Student: A tryptophan sits in a helix near the start of our target, the bacterial phenylacetate-CoA oxygenase subunit PaaJ, offering a broad ring for a binder to lean on.

The target's sequence is MQNGSVDQVWDILNQVPDPEIPVISIVELGVVRDVKFINDCCIISITPTYSGCPAIKTFEDDIKTSLIKNKITNFKINKVYAPAWTTDWMNKETKEKLKNYGISPPSKQVVCPQCNSKNTNMISEFGATACKSMHKCLDCLEPFEHFKCI

The starting nanobody is QVQLQESGGGLVQAGDSLRLSCAASGRISSSLYMGWFRQAPGKEREFVAGIMWRNGNTHYADFVKGRFTISRDNVKNTVYLQMNSLKPEDTAVYYCAAKESSLGYLNPEEYAYWGQGTQVTVSS

Structure prediction before any mutation:
Amino acid sequence: MQNGSVDQVWDILNQVPDPEIPVISIVELGVVRDVKFINDCCIISITPTYSGCPAIKTFEDDIKTSLIKNKITNFKINKVYAPAWTTDWMNKETKEKLKNYGISPPSKQVVCPQCNSKNTNMISEFGATACKSMHKCLDCLEPFEHFKCI
Amino acid sequence: QVQLQESGGGLVQAGDSLRLSCAASGRISSSLYMGWFRQAPGKEREFVAGIMWRNGNTHYADFVKGRFTISRDNVKNTVYLQMNSLKPEDTAVYYCAAKESSLGYLNPEEYAYWGQGTQVTVSS
């Protein structure tokens, strides 16, 4: 059993990808809120990206799998709901990863991830998930998803 | 035990920029969360911005988004608050604070360490 340090656990969690957008980690997404040790038990606090989000169970399972693979077996995963998750918790580098993956990152102005055009049109308020909307670039004609600001 | 010292406050005109610094000394762990609060006369301290030491993740109050930027310098153990497009309502004493977790970062009662504060005054 790895007795673990907080830094080791953060590093492990930063290798756990978001199940929908694998180029970013659950740490980069801002889902992991805290890591601490209490009596040799690692306490990991996570937050859902929206109320009723089905991905929260997947985050839990993926965290468990990754911790066990790294020989950390004494842990507990808590869910925290306040303050609510916001896209503002993603930093500039994370938003660039989204753009390079083909997803328009959260911003007040929707920008085409392929050509950086602001000349876009919404096709649907909902993309593959409730957190995204579907758009079309009117300059390069590419459809794309936009990660909505929350 | 962490000690915090703010600097960079002063008198500026509306629309100006100002950069606050918070130098941290003592035992600085990677779990440290550093925040800026402000307090106008007769008002409660309110969260402005914060940053996690370990990964640089940031949080901002709604009233300062787009105008203020928090950053850190790992070599100098210093956190900066860049304040642009200042308004008279930004007038307050600005405090640097620290705690060992980002949980509850909005609540000043959860911060264990505080600086003495630096006055920012924005004239109309």

Tutor: Every structure and binding effect here is inferred by computation, not observed. Numbering is sequential along each chain, with no antibody scheme. The starting nanobody, our running best for now, has no reliable placement on the target.

Student: Is binding worse or better with S31->N + S101->G + L103->I in the binder?

Tutor: Worse, by prediction. Neither design settles into a dependable pose, so contacts cannot explain these CDR1 and CDR3 swaps.

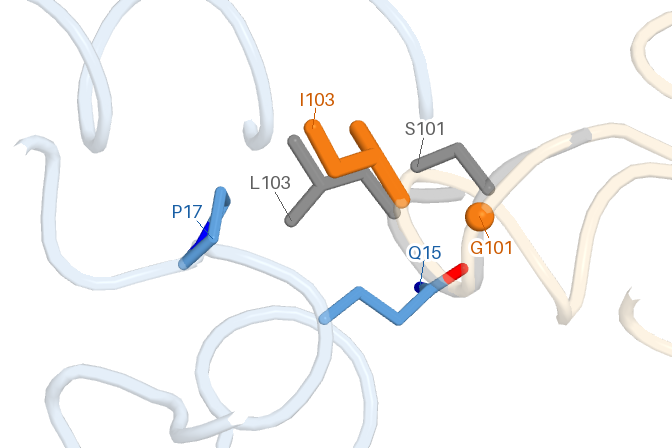
L103->I and S101->G near target Q15 and P17, with old side chains gray, new ones orange and target residues blue. The close-ups each come from a single predicted structure, whose polar contacts are dashed; the text follows the consensus of the predictions, so the two can differ.

Student: Does the N55->D variant represent an improvement?

Tutor: No, a predicted regression. It adds negative charge to CDR2, but without a trustworthy pose the cause is unclear.

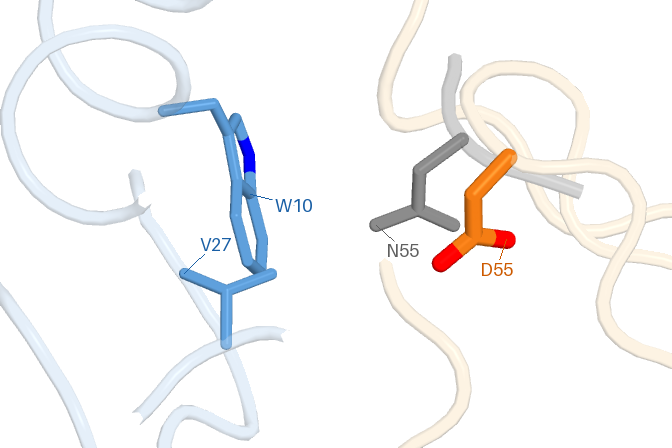
N55->D with target W10 and V27.

Student: I'm worried R54->Y + S101->G + L106->G might wreck binding. Should I be?

Tutor: No, predicted binding improves greatly, and this becomes the running best. A definite pose appears. In CDR2, Y54 rests against target W10, N14 and V27 and hydrogen-bonds to D11, a job suited to a ring with a polar tip. In CDR3, G101 only grazes target R33 and D34, while G106 makes no lasting contact. This variant alone cannot divide the credit.

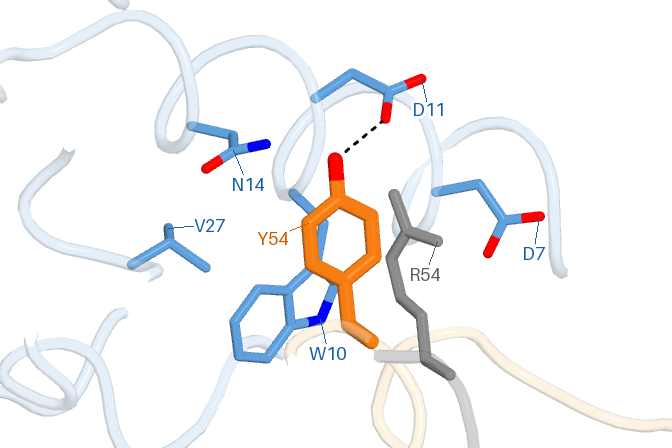
R54->Y with target W10, D11, N14 and V27.

Student: Should R27->W bind worse than the running best?

Tutor: Yes, it is expected to. Binder R27, in CDR1, lies against target N3, whereas tryptophan finds no steady partner. The salt bridge from framework K65 to target D88 also disappears. A flexible, polar side chain may suit this edge better.

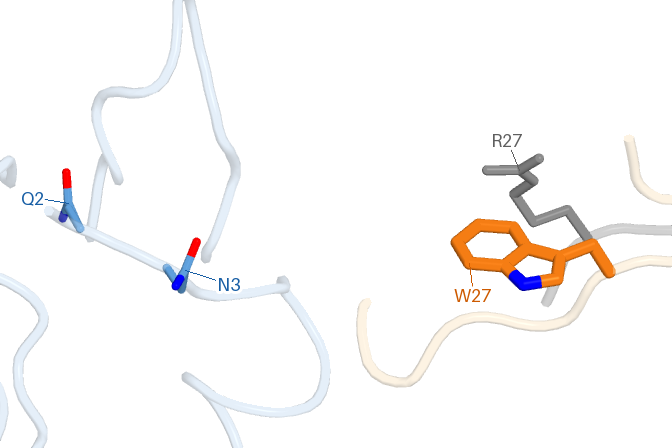
R27->W with target Q2 and N3.

Student: Would S30->V strengthen the grip?

Tutor: No, the modelled grip weakens sharply and the pose becomes uncertain. Binder S30, in CDR1, nestles against target D7 and W10, hydrogen-bonding to D7 through both backbone and side chain. Branched valine may be too bulky there.

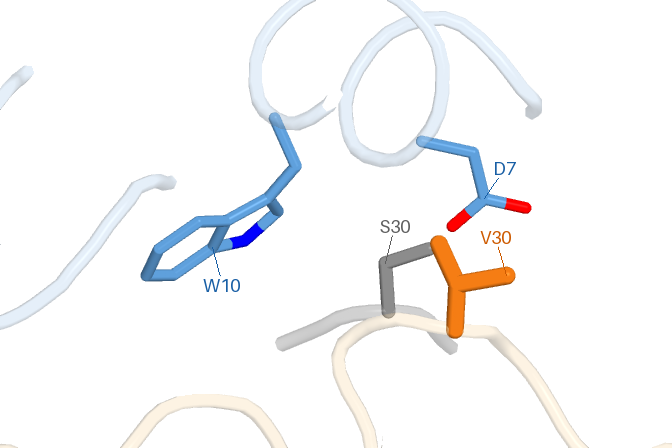
S30->V with target D7 and W10.

Student: Is binding worse or better with S31->D + S102->T?

Tutor: Far worse in the prediction, with no reliable pose left. Binder S31 hydrogen-bonds to target W10 and the backbone of V35, while S102 bonds to both the backbone and side chain of target R33. Added charge or branching could disturb these close fits, but either swap might be responsible.

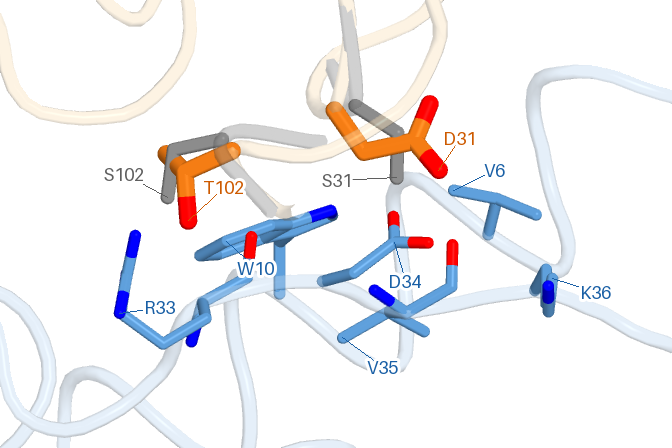
S31->D and S102->T with target W10, R33 and V35.

Student: Is L103->I alone an improvement?

Tutor: Yes, a predicted improvement, and the new running best. Isoleucine lies against target R33 and V80, as leucine does. Binder E100 gains contact with target D34, while the K65 salt bridge drops out. Isoleucine's shape may seat CDR3 better, though the contacts don't settle why. Notice that this swap also belongs to the unsuccessful opening variant, so context matters.

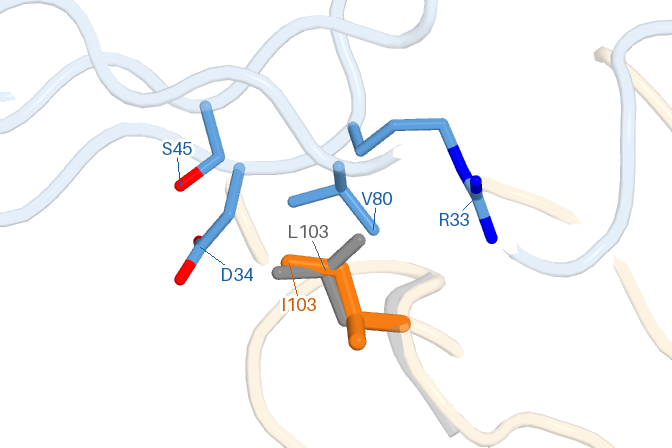
L103->I with target R33, D34 and V80.

Student: Should I worry about Y54->R?

Tutor: Yes, binding is predicted to worsen greatly, and the pose is no longer dependable. This isolates the tyrosine's importance. Arginine could in principle pair with target D11, but apparently cannot replace a ring fitted against W10, N14 and V27.

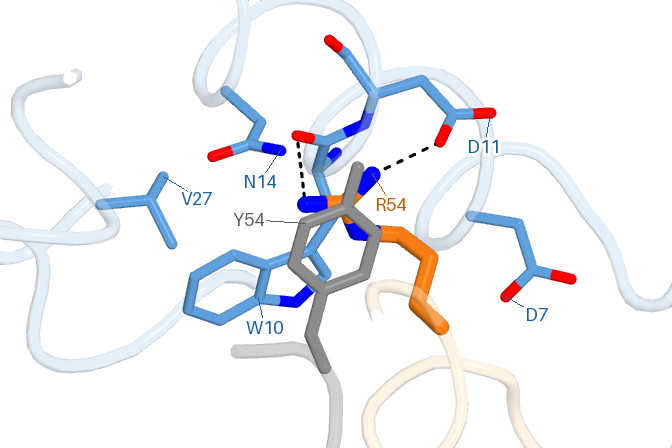
Y54->R with target W10, D11, N14 and V27.

Student: Should S30->A bind worse than the running best?

Tutor: No, it is predicted to bind about the same, so serine stays. Alanine gives up the side-chain hydrogen bond to target D7 but keeps the backbone bond and the fit against D7 and W10. Taken with valine, this suggests small size matters more than the hydroxyl.

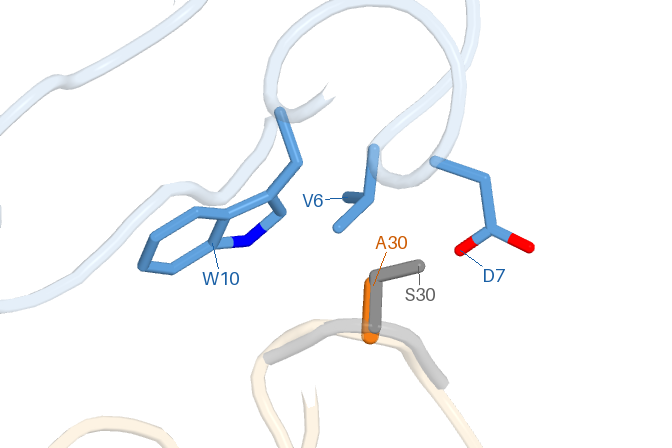
S30->A with target D7 and W10.

Student: Would Y54->D + G56->L + N57->T tighten the hold?

Tutor: No, the computed hold is far weaker, with no clear placement. Aspartate removes the ring and would bring negative charge near target D11. Binder G56, which brushes target N91, and N57, which lies against W89, change too. Losing tyrosine could be enough, so those swaps can't be judged separately.

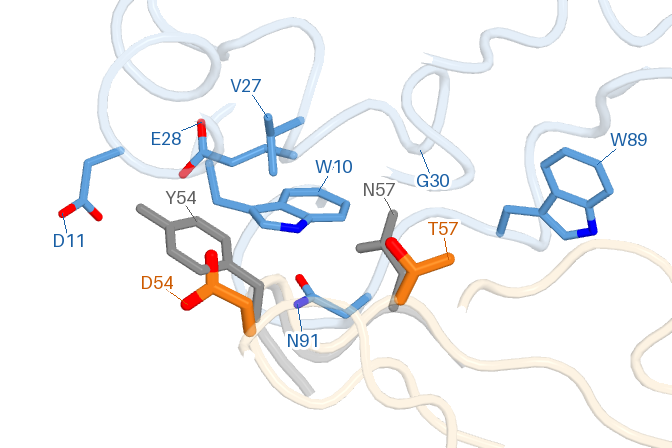
N57->T and Y54->D with target W10, D11, V27 and W89.

Student: Is binding worse or better with Y105->A?

Tutor: Worse, as modelled. This CDR3 tyrosine only skims target R33 and W89, and alanine makes no steady contact. Such light contact hardly explains the loss; perhaps the ring also supports the loop.

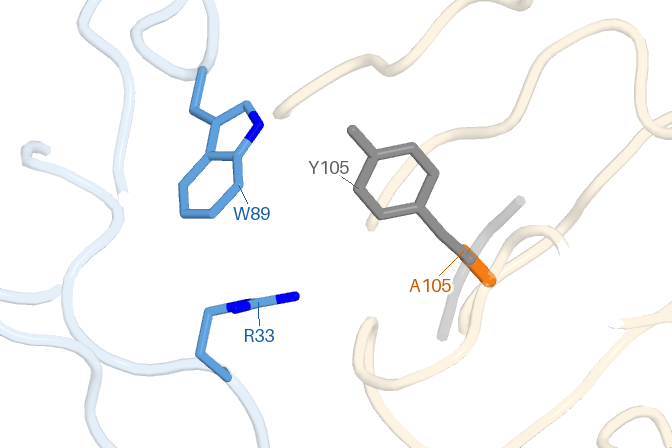
Y105->A with target R33 and W89.

Student: Does S31->H + E100->D improve things?

Tutor: No, it is a large predicted regression, and the pose becomes unreliable. Histidine is much bigger than the serine bonded to target W10 and V35. Binder E100 lies against target D34 and K36, and aspartate shortens its reach without removing the like charge near D34. Crowding at 31 is plausible but not isolated.

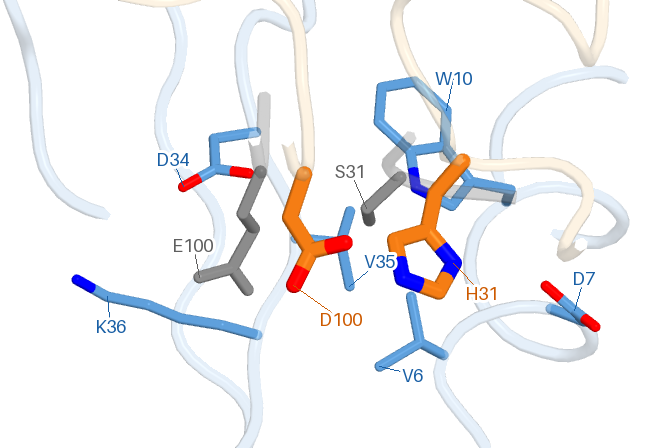
S31->H and E100->D with target W10, D34, V35 and K36.

Student: Could Y54->R + I103->L wreck binding?

Tutor: Yes, predicted binding falls steeply, and no convincing pose remains. Both positions revert to their starting residues, giving up the ring beside target W10 and the isoleucine against R33 and V80. Arginine alone already produces a loss of this kind.

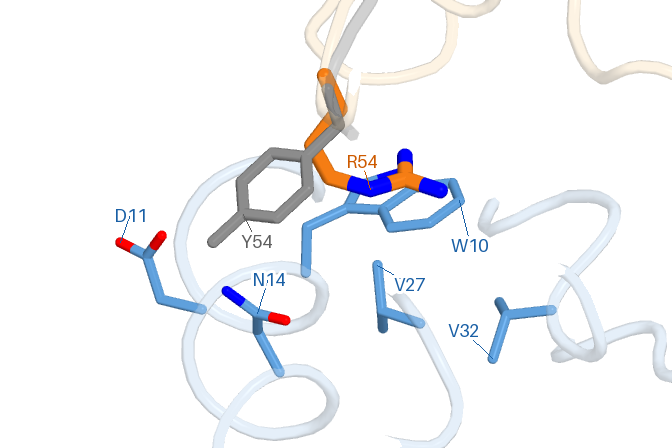
Y54->R with target W10, D11, N14 and V27.

Student: Should S29->R + N57->P + S102->P bind worse than the running best?

Tutor: Yes, far worse by prediction, again without a settled pose. Binder S29 only grazes target V6 and D7, but N57 contacts W89 and S102 bonds backbone to backbone with R33. Proline restricts a loop and lacks the backbone NH, so either proline could be disruptive. The arginine's share is unknown.

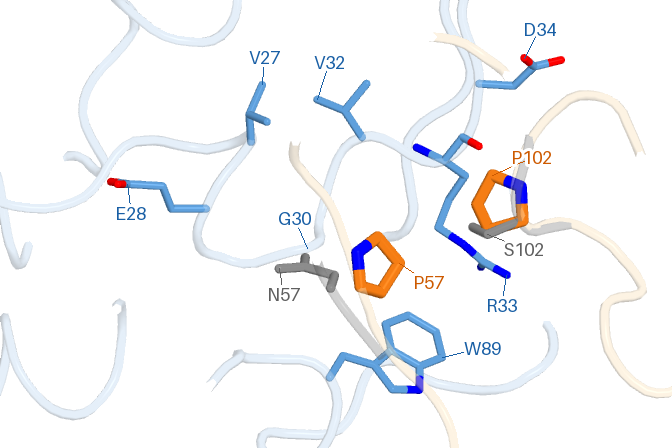
N57->P and S102->P with target E28, R33 and W89.

Student: Would G101->Y strengthen the grip?

Tutor: No, the expected grip is much weaker, and the placement becomes doubtful. Glycine scarcely contacts target R33 and D34, but that need not mean there is spare room. A ring may crowd the interface, or CDR3 may need glycine's flexibility.

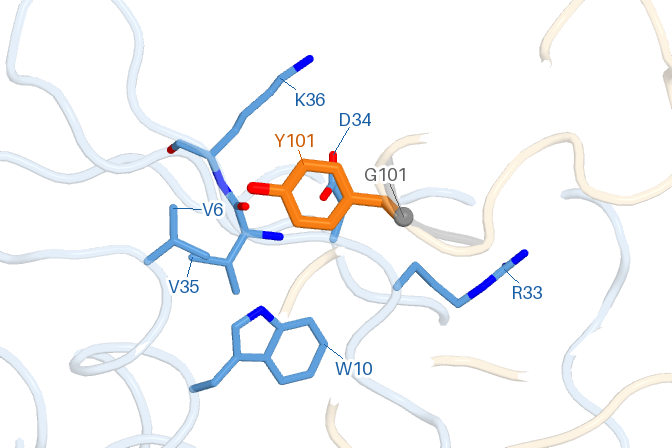
G101->Y with target R33, D34 and K36.

Student: Is binding worse or better with S29->T?

Tutor: Neither; predicted binding is about the same, and serine stays. Both residues just brush target V6 and D7, so this edge of CDR1 seems to tolerate an extra methyl group.

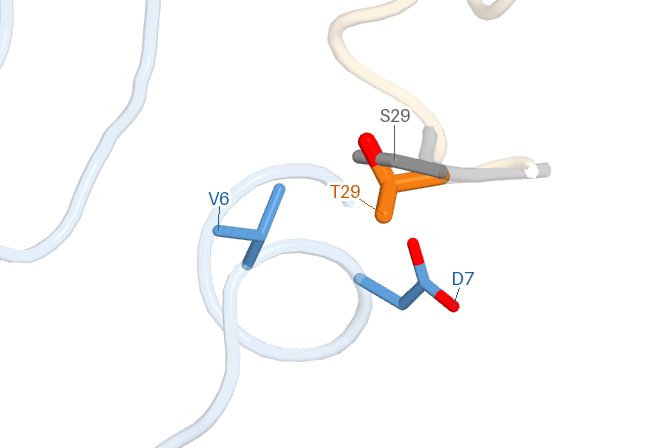
S29->T with target V6 and D7.

Student: Does N55->S + S102->A represent an improvement?

Tutor: Yes, a predicted improvement, and both swaps are kept. S55 still lies against target V27 but drops asparagine's hydrogen bond to its backbone and the backbone bond to N91. Binder G56 now bonds to N91, and T58 pairs backbone to backbone with target W89. A102 loses serine's side-chain bonds to target R33, but keeps the backbone bonds and rests against it. Smaller side chains may let the backbones fit better, though neither swap earns the credit alone.

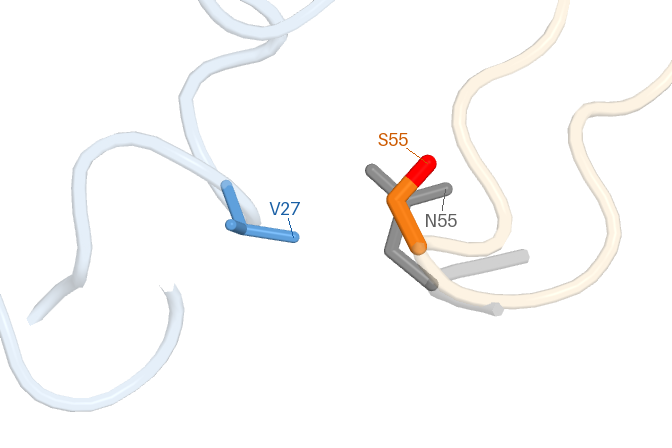
N55->S with target V27.

Student: Which design is best overall?

Tutor: That one, carrying R54->Y + N55->S + S101->G + S102->A + L103->I + L106->G. It has a confident modelled interface and is predicted to bind far better than the start.

Its sequence is QVQLQESGGGLVQAGDSLRLSCAASGRISSSLYMGWFRQAPGKEREFVAGIMWYSGNTHYADFVKGRFTISRDNVKNTVYLQMNSLKPEDTAVYYCAAKEGAIGYGNPEEYAYWGQGTQVTVSS

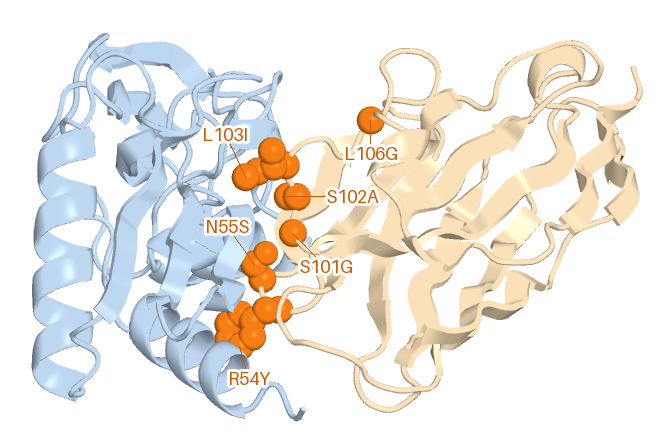
The final complex, with the target pale blue, the binder pale orange and side chains that differ from the start as orange spheres.

Student: So what does this target want from a binder?

Tutor: The predictions favor tyrosine at binder position 54, against target W10, N14 and V27 and bonded to D11. Nearby, they favor serine or alanine at 30 against target D7 and W10. Serine at 31 bonds to W10 and V35, though it is never varied alone.

Around target R33, they favor glycine at binder 101, a small residue with free backbone bonding groups at 102, isoleucine at 103 reaching V80, and tyrosine at 105. CDR2 positions 55 to 59 run along target V27, E28, W89 and N91, with hydrogen bonds that largely involve backbone. Binder K65 pairs with target D88, but that bridge comes and goes and seems less decisive.

They argue against trading the ring at 54 for a charged side chain, adding bulk at 30 or 101, placing tryptophan at 27, or trimming 105 to alanine. Larger residues at 31 and prolines at 57 or 102 also look risky, although that evidence comes only from combined swaps.